Single-residue swaps in a nanobody directed at a DUF4174 domain-containing protein

The starting design was a 116-residue nanobody (VHH), modelled against a DUF4174 domain-containing protein from Cytophagales. All structures and binding outcomes described here were computed, and none was measured.

Target sequence: MRQLLLLSMLLLPIDAQPAEPTLRQWLAERQWKNRIVLLYAPSANTPELRQQRQLFSADRPGLDERDLLVRELTADNLSATDRAYLSRTLDVPETGFQALLIGKDGGVKLRQSSPFTLKQLFSTIDGMYMRQQEMKKSRR

Starting nanobody sequence: EVQLVESGGGLVQAGGSLRLSCAASGSISSFDVVGWYRQAPGKQRVVVASIYRNGGTDYSNSVKGRFTISRDNAKNTVYLQMNSLKPEDTAVYYCWLAKASDGQYWGQGTQVTVSS

This is the structural model for those sequences.
């Protein structure tokens, strides 16, 4: 008695998982939706990175109200593609801490080697035309 | 403290141009954002144009393509070039600066009147 087993096996490549988006793609997907604080550090233990996290913890609702996302990047976790994008397109130095504020239009608005205070960040964002339009709609 | 003095306002016919200047008493290169607001009669003060420390710019939809913000860090001066002016551009125009350590600074305002 011969068992006829028709097994249709679709063999997918071992690397068939969706690729993680590049930093450029990740930013493009959030254009017109979010403001971004992009944090570059040499390592996860960089003191300025801890300071930035502590500053932001003081008013998480204020960040959320402004549609702000925080993206942390460390030199030891960057792909070659993202490293080139940071250095060549965003002009982020390869050493030291850098913080960038990126508006909803995708433009870099602030760049500095020290953490953003909430006062600095909110005063800059609340002066943006798009932020003021958002606050008008929220009052409805 | 930083003082701001606007100049270049006045009366102009529709379709005309004006250039506003804002002289700051301190270095503008250290400010996070510098820009222009306007307040039309009976209306709230609204942002018109901004220039950020990294050089990026932002414009309200009503002025985009007609107005250009710029700065001269060596002269500590911010400019607003206003072209193709319309009667609805009539307002008091205020220079504005923001800095993390000091908050915000406002000029006294300069009147712009656009006649039809």

Residues are numbered sequentially along each chain, not by an antibody scheme. The nanobody lay across a strand of the target (K109 to Q112) and the neighbouring helical surface. In CDR2, binder N54 paired its backbone with that of target K109, while binder R53 hydrogen-bonded to target R111 and Q112, and binder Y52 rested against target K109, T124 and M128. On the helical side, binder D32 and A100 met target Q120, and binder W96 covered target G127. The framework also took part: binder V47, S60 and N61 gathered around target Y129, and binder Y37 hydrogen-bonded to target Q132.

(1) The first candidate carried D32->N in CDR1. Binder D32 lay against target L110 and Q120 and formed a hydrogen bond with Q120. Our calculations indicated that the swap disfavored complex formation with the target. The variant could not be placed with confidence, so its contacts are unknown. Asparagine is close to aspartate in size, but it is uncharged and replaces an acceptor oxygen with a donor group. The site may therefore depend on the charge or hydrogen-bonding pattern of the carboxylate. The starting design remained the running best.

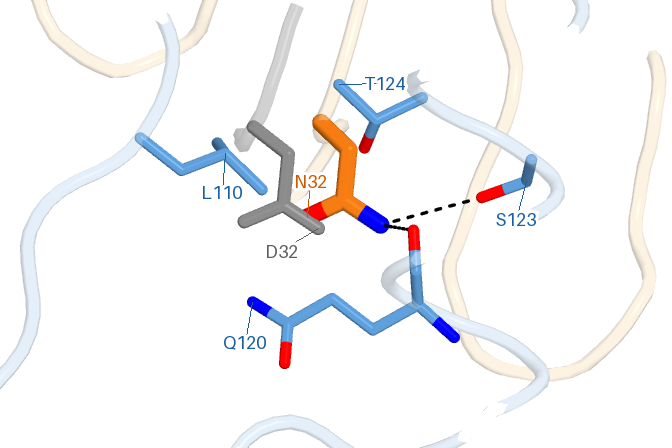
Close-up of D32->N with target L110, Q120, S123 and T124, showing the old side chain in gray, the new one in orange and target residues in blue. The close-ups each come from a single predicted structure, whose polar contacts are dashed; a bond that most other predictions lack is treated as absent in the text.

(2) N54->D altered the CDR2 residue that touched target V108, paired with the backbone of K109 and hydrogen-bonded to R111. When binding to the target was modelled for this variant, the result was a gain over the running best. Binder D54 kept the backbone pairing and the V108 contact, came to rest against target L110 and R111, and formed a salt bridge with R111. The likely benefit was a negative charge placed beside an arginine with almost no change in side-chain shape. This candidate became the running best.

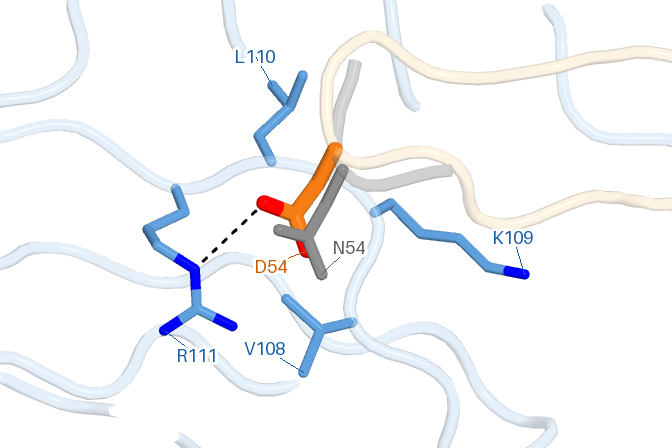
Close-up of N54->D with target V108, K109, L110 and R111.

(3) Y59->A removed an aromatic ring from the end of CDR2, where binder Y59 only grazed target Y129. With the swap in place, predicted binding was about the same as for the running best. Alanine made a similarly marginal contact with Y129, and the neighbouring binder D58 lost its hydrogen bond to the backbone of that target residue. Neither the ring nor that bond appeared essential in this design. The swap was not carried forward.

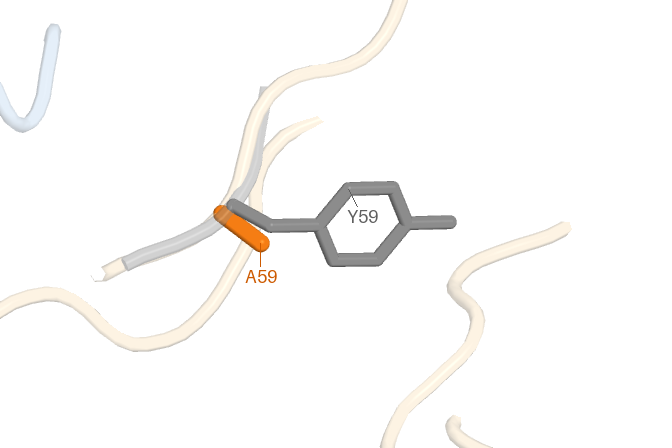
Close-up of Y59->A, with no target residue near enough to be drawn.

(4) S50->D introduced a charge at the base of CDR2, where binder S50 made only slight contact with target G127. Predicted binding after the swap was much weaker, and no reliable arrangement of the complex emerged. Glycine offers no side chain to complement a carboxylate, so a larger, charged residue may have been both crowded and poorly solvated here. Serine was retained.

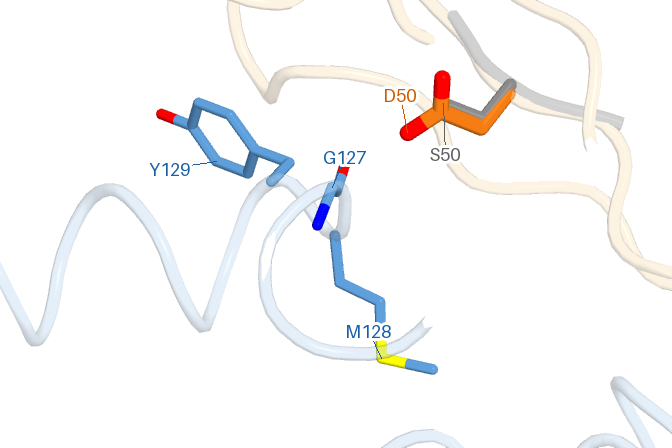
Close-up of S50->D, with the variant laid onto the earlier design's pose and target G127, M128 and Y129 drawn.

(5) S101->Q lengthened a CDR3 side chain that just brushed target K119. Our calculations indicated that the swap was neutral toward complex formation. Glutamine engaged K119 no more closely than serine had, which suggests that this position lay at the rim of the interface, where extra length found no partner. The running best was unchanged.

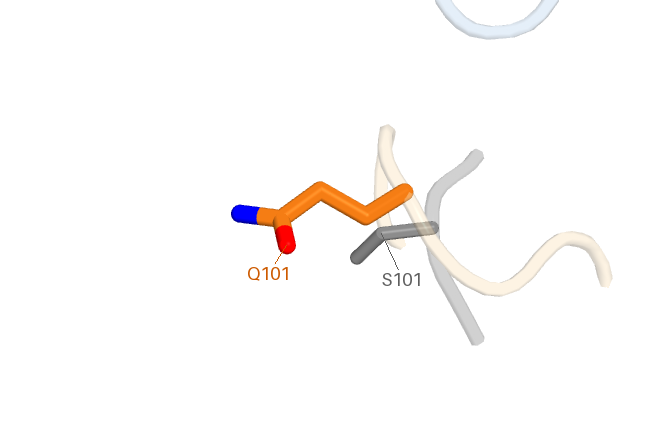
Close-up of S101->Q, with no target residue within drawing range.

(6) A100->L changed the adjacent CDR3 position. In the running best, binder A100 sat against target K119 and Q120, and its backbone hydrogen-bonded to K119. The computed result for this variant was a large loss of binding relative to the running best. Its position on the target was uncertain. Alanine probably allowed a close approach of the loop to the helix that the bulkier leucine could not match, and it was kept.

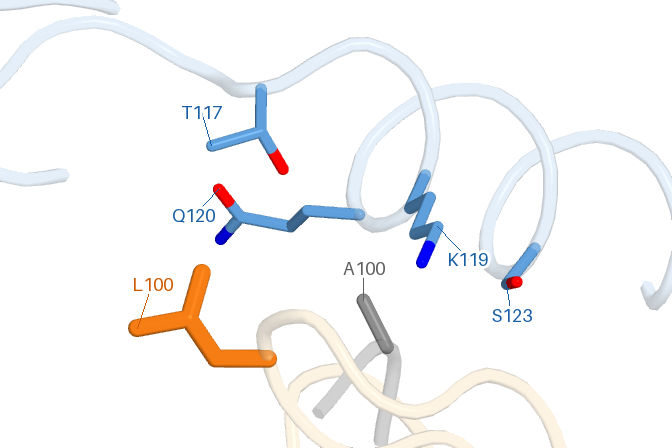
Close-up of A100->L with target T117, K119, Q120 and S123.

(7) A100->P placed a ring at the same site, again replacing the alanine that contacted target K119 and Q120. With proline in place, binding was predicted to be much weaker than for the running best. Binder P100 still touched Q120, but both the contact with K119 and the backbone hydrogen bond to it were gone. Proline restricts backbone geometry and adds bulk beside the main chain, either of which could have disturbed the fit. Alanine again stayed.

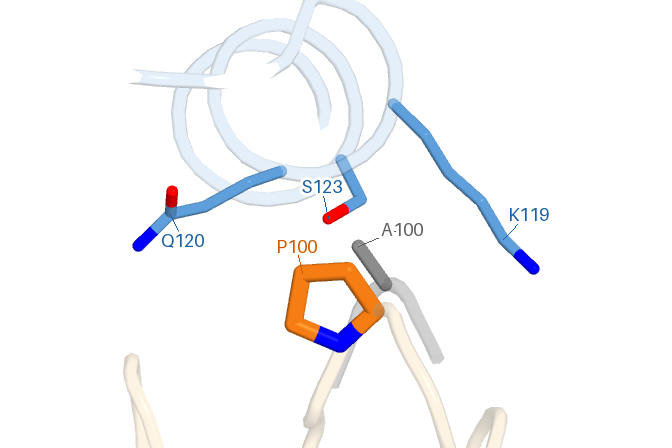
Close-up of A100->P with target K119, Q120 and S123.

(8) D54->W replaced the binder aspartate that lay along target V108, L110 and R111, paired with the backbone of K109 and formed the salt bridge with R111. Binding after the swap was computed to be far weaker, and the model did not settle on a trustworthy complex. Tryptophan cannot form a salt bridge, and its bulk may have obstructed the backbone pairing that both asparagine and aspartate allowed. D54 was retained.

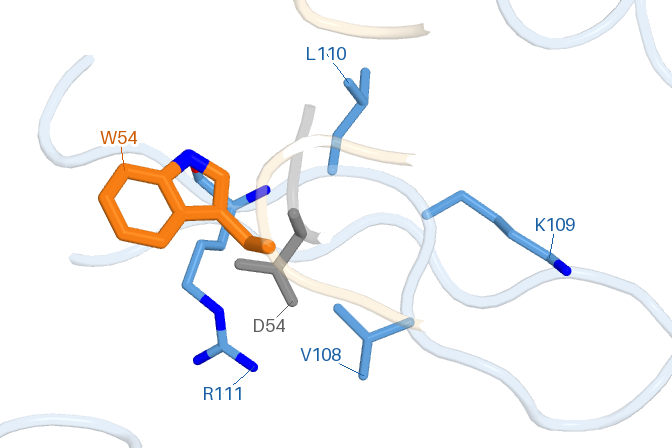
Close-up of D54->W with target V108, K109, L110 and R111.

(9) G56->D added a side chain at a CDR2 position that had made only glancing contact with target V108. Our calculations indicated that the swap strongly favored complex formation. Binder D56 lay against target K109 and formed a salt bridge with it. It also came near the like-charged target D105, and binder D58 lost its hydrogen bond to the backbone of target Y129. Pairing with the lysine apparently outweighed both potential costs. This candidate, now carrying N54->D/G56->D, became the running best.

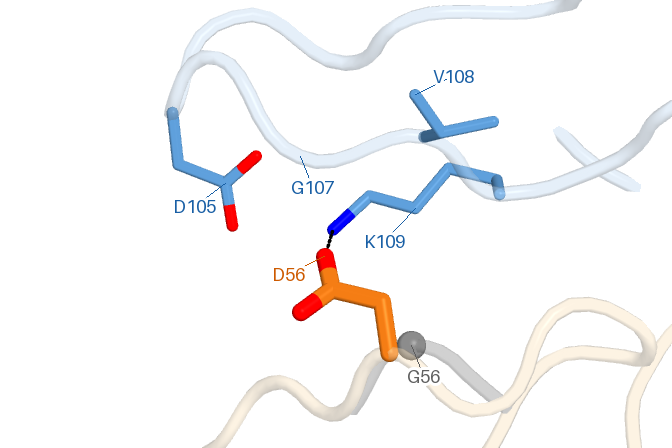
Close-up of G56->D with target D105, G107, V108 and K109.

(10) S50->F put an aromatic residue in place of the binder serine that skimmed target G127. Modelling of this variant gave a large loss of binding relative to the running best, with no dependable placement on the target. A charged and a hydrophobic replacement had now both fared badly, so limited room was the simplest shared explanation. The swap was dropped.

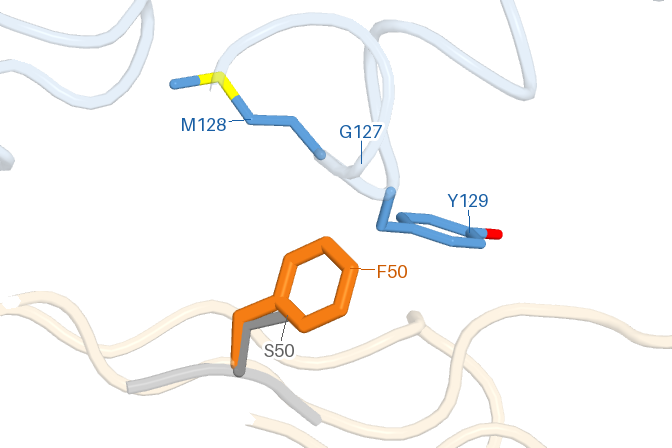
Close-up of S50->F, with the variant laid onto the earlier design's pose and target G127, M128 and Y129 drawn.

(11) D58->Y replaced a CDR2 aspartate that, in the running best, sat near the like-charged target D105. With tyrosine in place, predicted binding was much weaker than for the running best. The nanobody adopted a different pose, in which binder Y58 touched target P47, outside the original site. Any relief of charge repulsion thus brought no net benefit. The ring may have been hard to accommodate in the original pose, although the contacts did not establish this. D58 was kept.

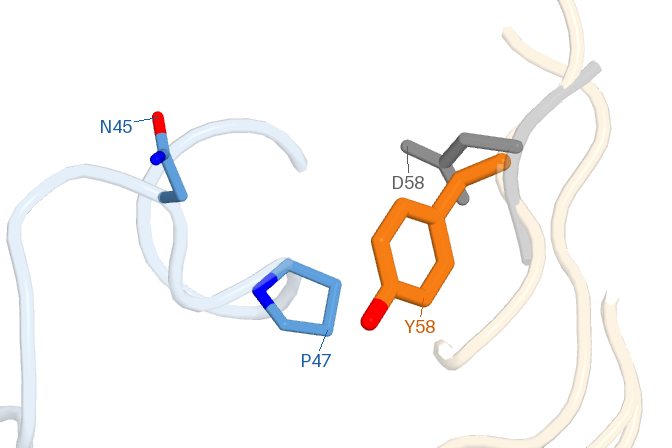
Close-up of D58->Y, with the old binder laid onto the new pose and target N45 and P47 drawn.

(12) V33->I enlarged a CDR1 residue that rested on target T124. Predicted binding after the swap was stronger. Binder I33 kept the T124 contact and also reached target G127. Isoleucine preserves the branched shape of valine while adding a carbon, which probably filled space over the helix where glycine leaves the surface open. The swap joined the two aspartate swaps in the running best.

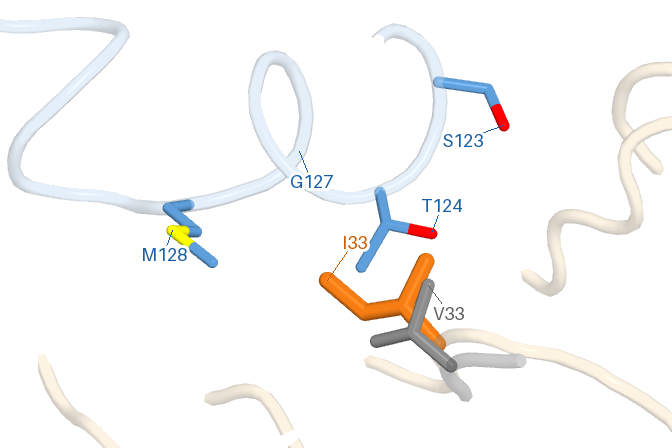
Close-up of V33->I with target S123, T124, G127 and M128.

(13) R53->L changed the CDR2 arginine that lay on target L110 and hydrogen-bonded to Q112 and to the backbone of R111. Our calculations indicated that the swap strongly disfavored complex formation. Binder L53 preserved the L110 contact but none of the hydrogen bonds. Hydrophobic contact alone was evidently insufficient, and the reach and donor groups of arginine seemed to anchor the loop on the strand. Arginine was retained.

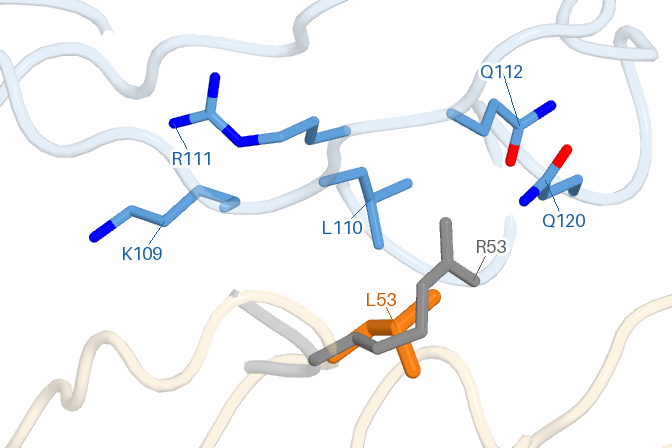
Close-up of R53->L with target K109, L110, R111, Q112 and Q120.

(14) D56->R reversed the charge of the binder residue that formed a salt bridge with target K109 and lay near target D105. For this variant, the predicted result was a loss of binding relative to the running best. The nanobody took up another pose, with binder R56 hydrogen-bonded to target Q54 instead of pairing with D105. This was consistent with the lysine being the more important neighbour of position 56, since arginine would forfeit the salt bridge and face a like charge. D56 stayed.

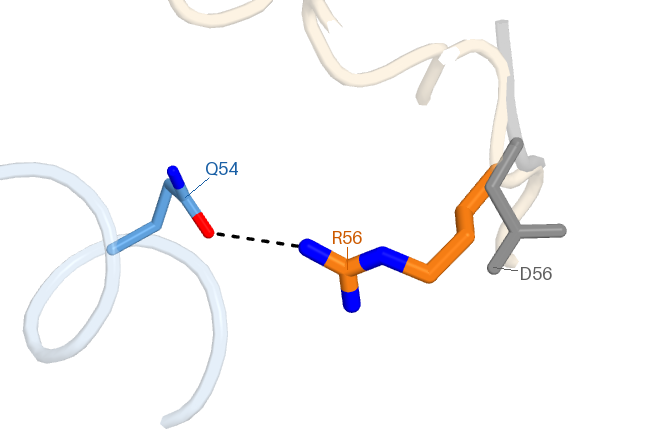
Close-up of D56->R, with the old binder laid onto the new pose and target Q54 drawn.

(15) Y59->L returned to the binder tyrosine at the fringe of target Y129. With leucine in place, binding was predicted to be far weaker than for the running best. Binder L59 held no consistent contact with the target, and the pose shifted. Binder D32 lost its packing against target Q120, R53 its hydrogen bond to the backbone of target R111, and W96 its contact with target G127. The slight direct contact at position 59 does not explain such distant losses, particularly as alanine had been tolerated in an earlier design. The swap was not kept.

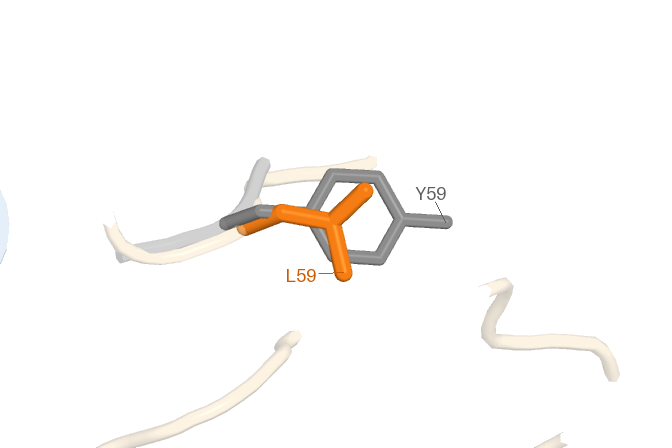
Close-up of Y59->L, with the old binder laid onto the new pose and no target residue near enough to be drawn.

(16) Y59->I placed the other leucine isomer at the same position, where tyrosine lightly touched target Y129. Computed binding after the swap was much weaker. The pose again shifted, and binder I59 made no lasting contact with the target. Branched side chains may have disturbed the nanobody's own packing near CDR2 in a way that alanine did not. However, alanine was tested before G56->D and V33->I were added, so the comparison was imperfect. Tyrosine was retained.

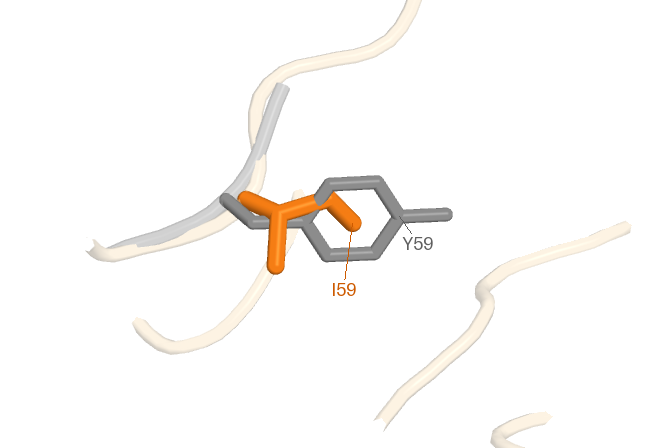
Close-up of Y59->I, with the old binder laid onto the new pose and no target residue within drawing range.

The best design overall was candidate 12, carrying V33->I/N54->D/G56->D. It was predicted to bind far better than the starting design, and its interface was modelled with confidence.

Final nanobody sequence: EVQLVESGGGLVQAGGSLRLSCAASGSISSFDIVGWYRQAPGKQRVVVASIYRDGDTDYSNSVKGRFTISRDNAKNTVYLQMNSLKPEDTAVYYCWLAKASDGQYWGQGTQVTVSS

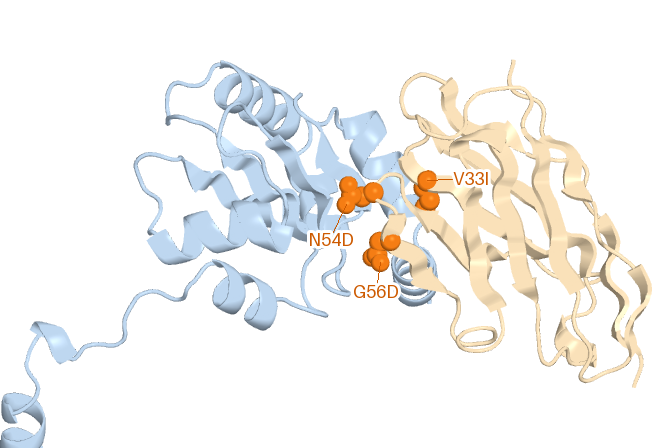
The whole final complex, with the target in pale blue, the binder in pale orange and the side chains that differ from the start as orange spheres.

For this target, the predictions favored a CDR2 that pairs with the strand backbone and presents short acidic side chains to its basic residues: binder D54 to target R111 and binder D56 to target K109. They also favored arginine at binder position 53 for hydrogen bonding along that strand, and aspartate at 32 beside target Q120. Over the helix, the preference was for a close fit, with isoleucine at binder position 33 against target T124 and G127, a small serine at 50, and alanine at 100 against target K119 and Q120. Binder Y52, W96 and the framework contacts around target Y129 and Q132 persisted but were not varied, while position 101 accepted glutamine without benefit. The predictions argued against larger residues at binder positions 50, 54, 58 and 100, proline at 100, leucine at 53, removal or reversal of the negative charges at 32, 54 and 56, and branched aliphatic residues at 59. As positions 50 and 59 illustrated, a residue with little direct contact was not necessarily free to change.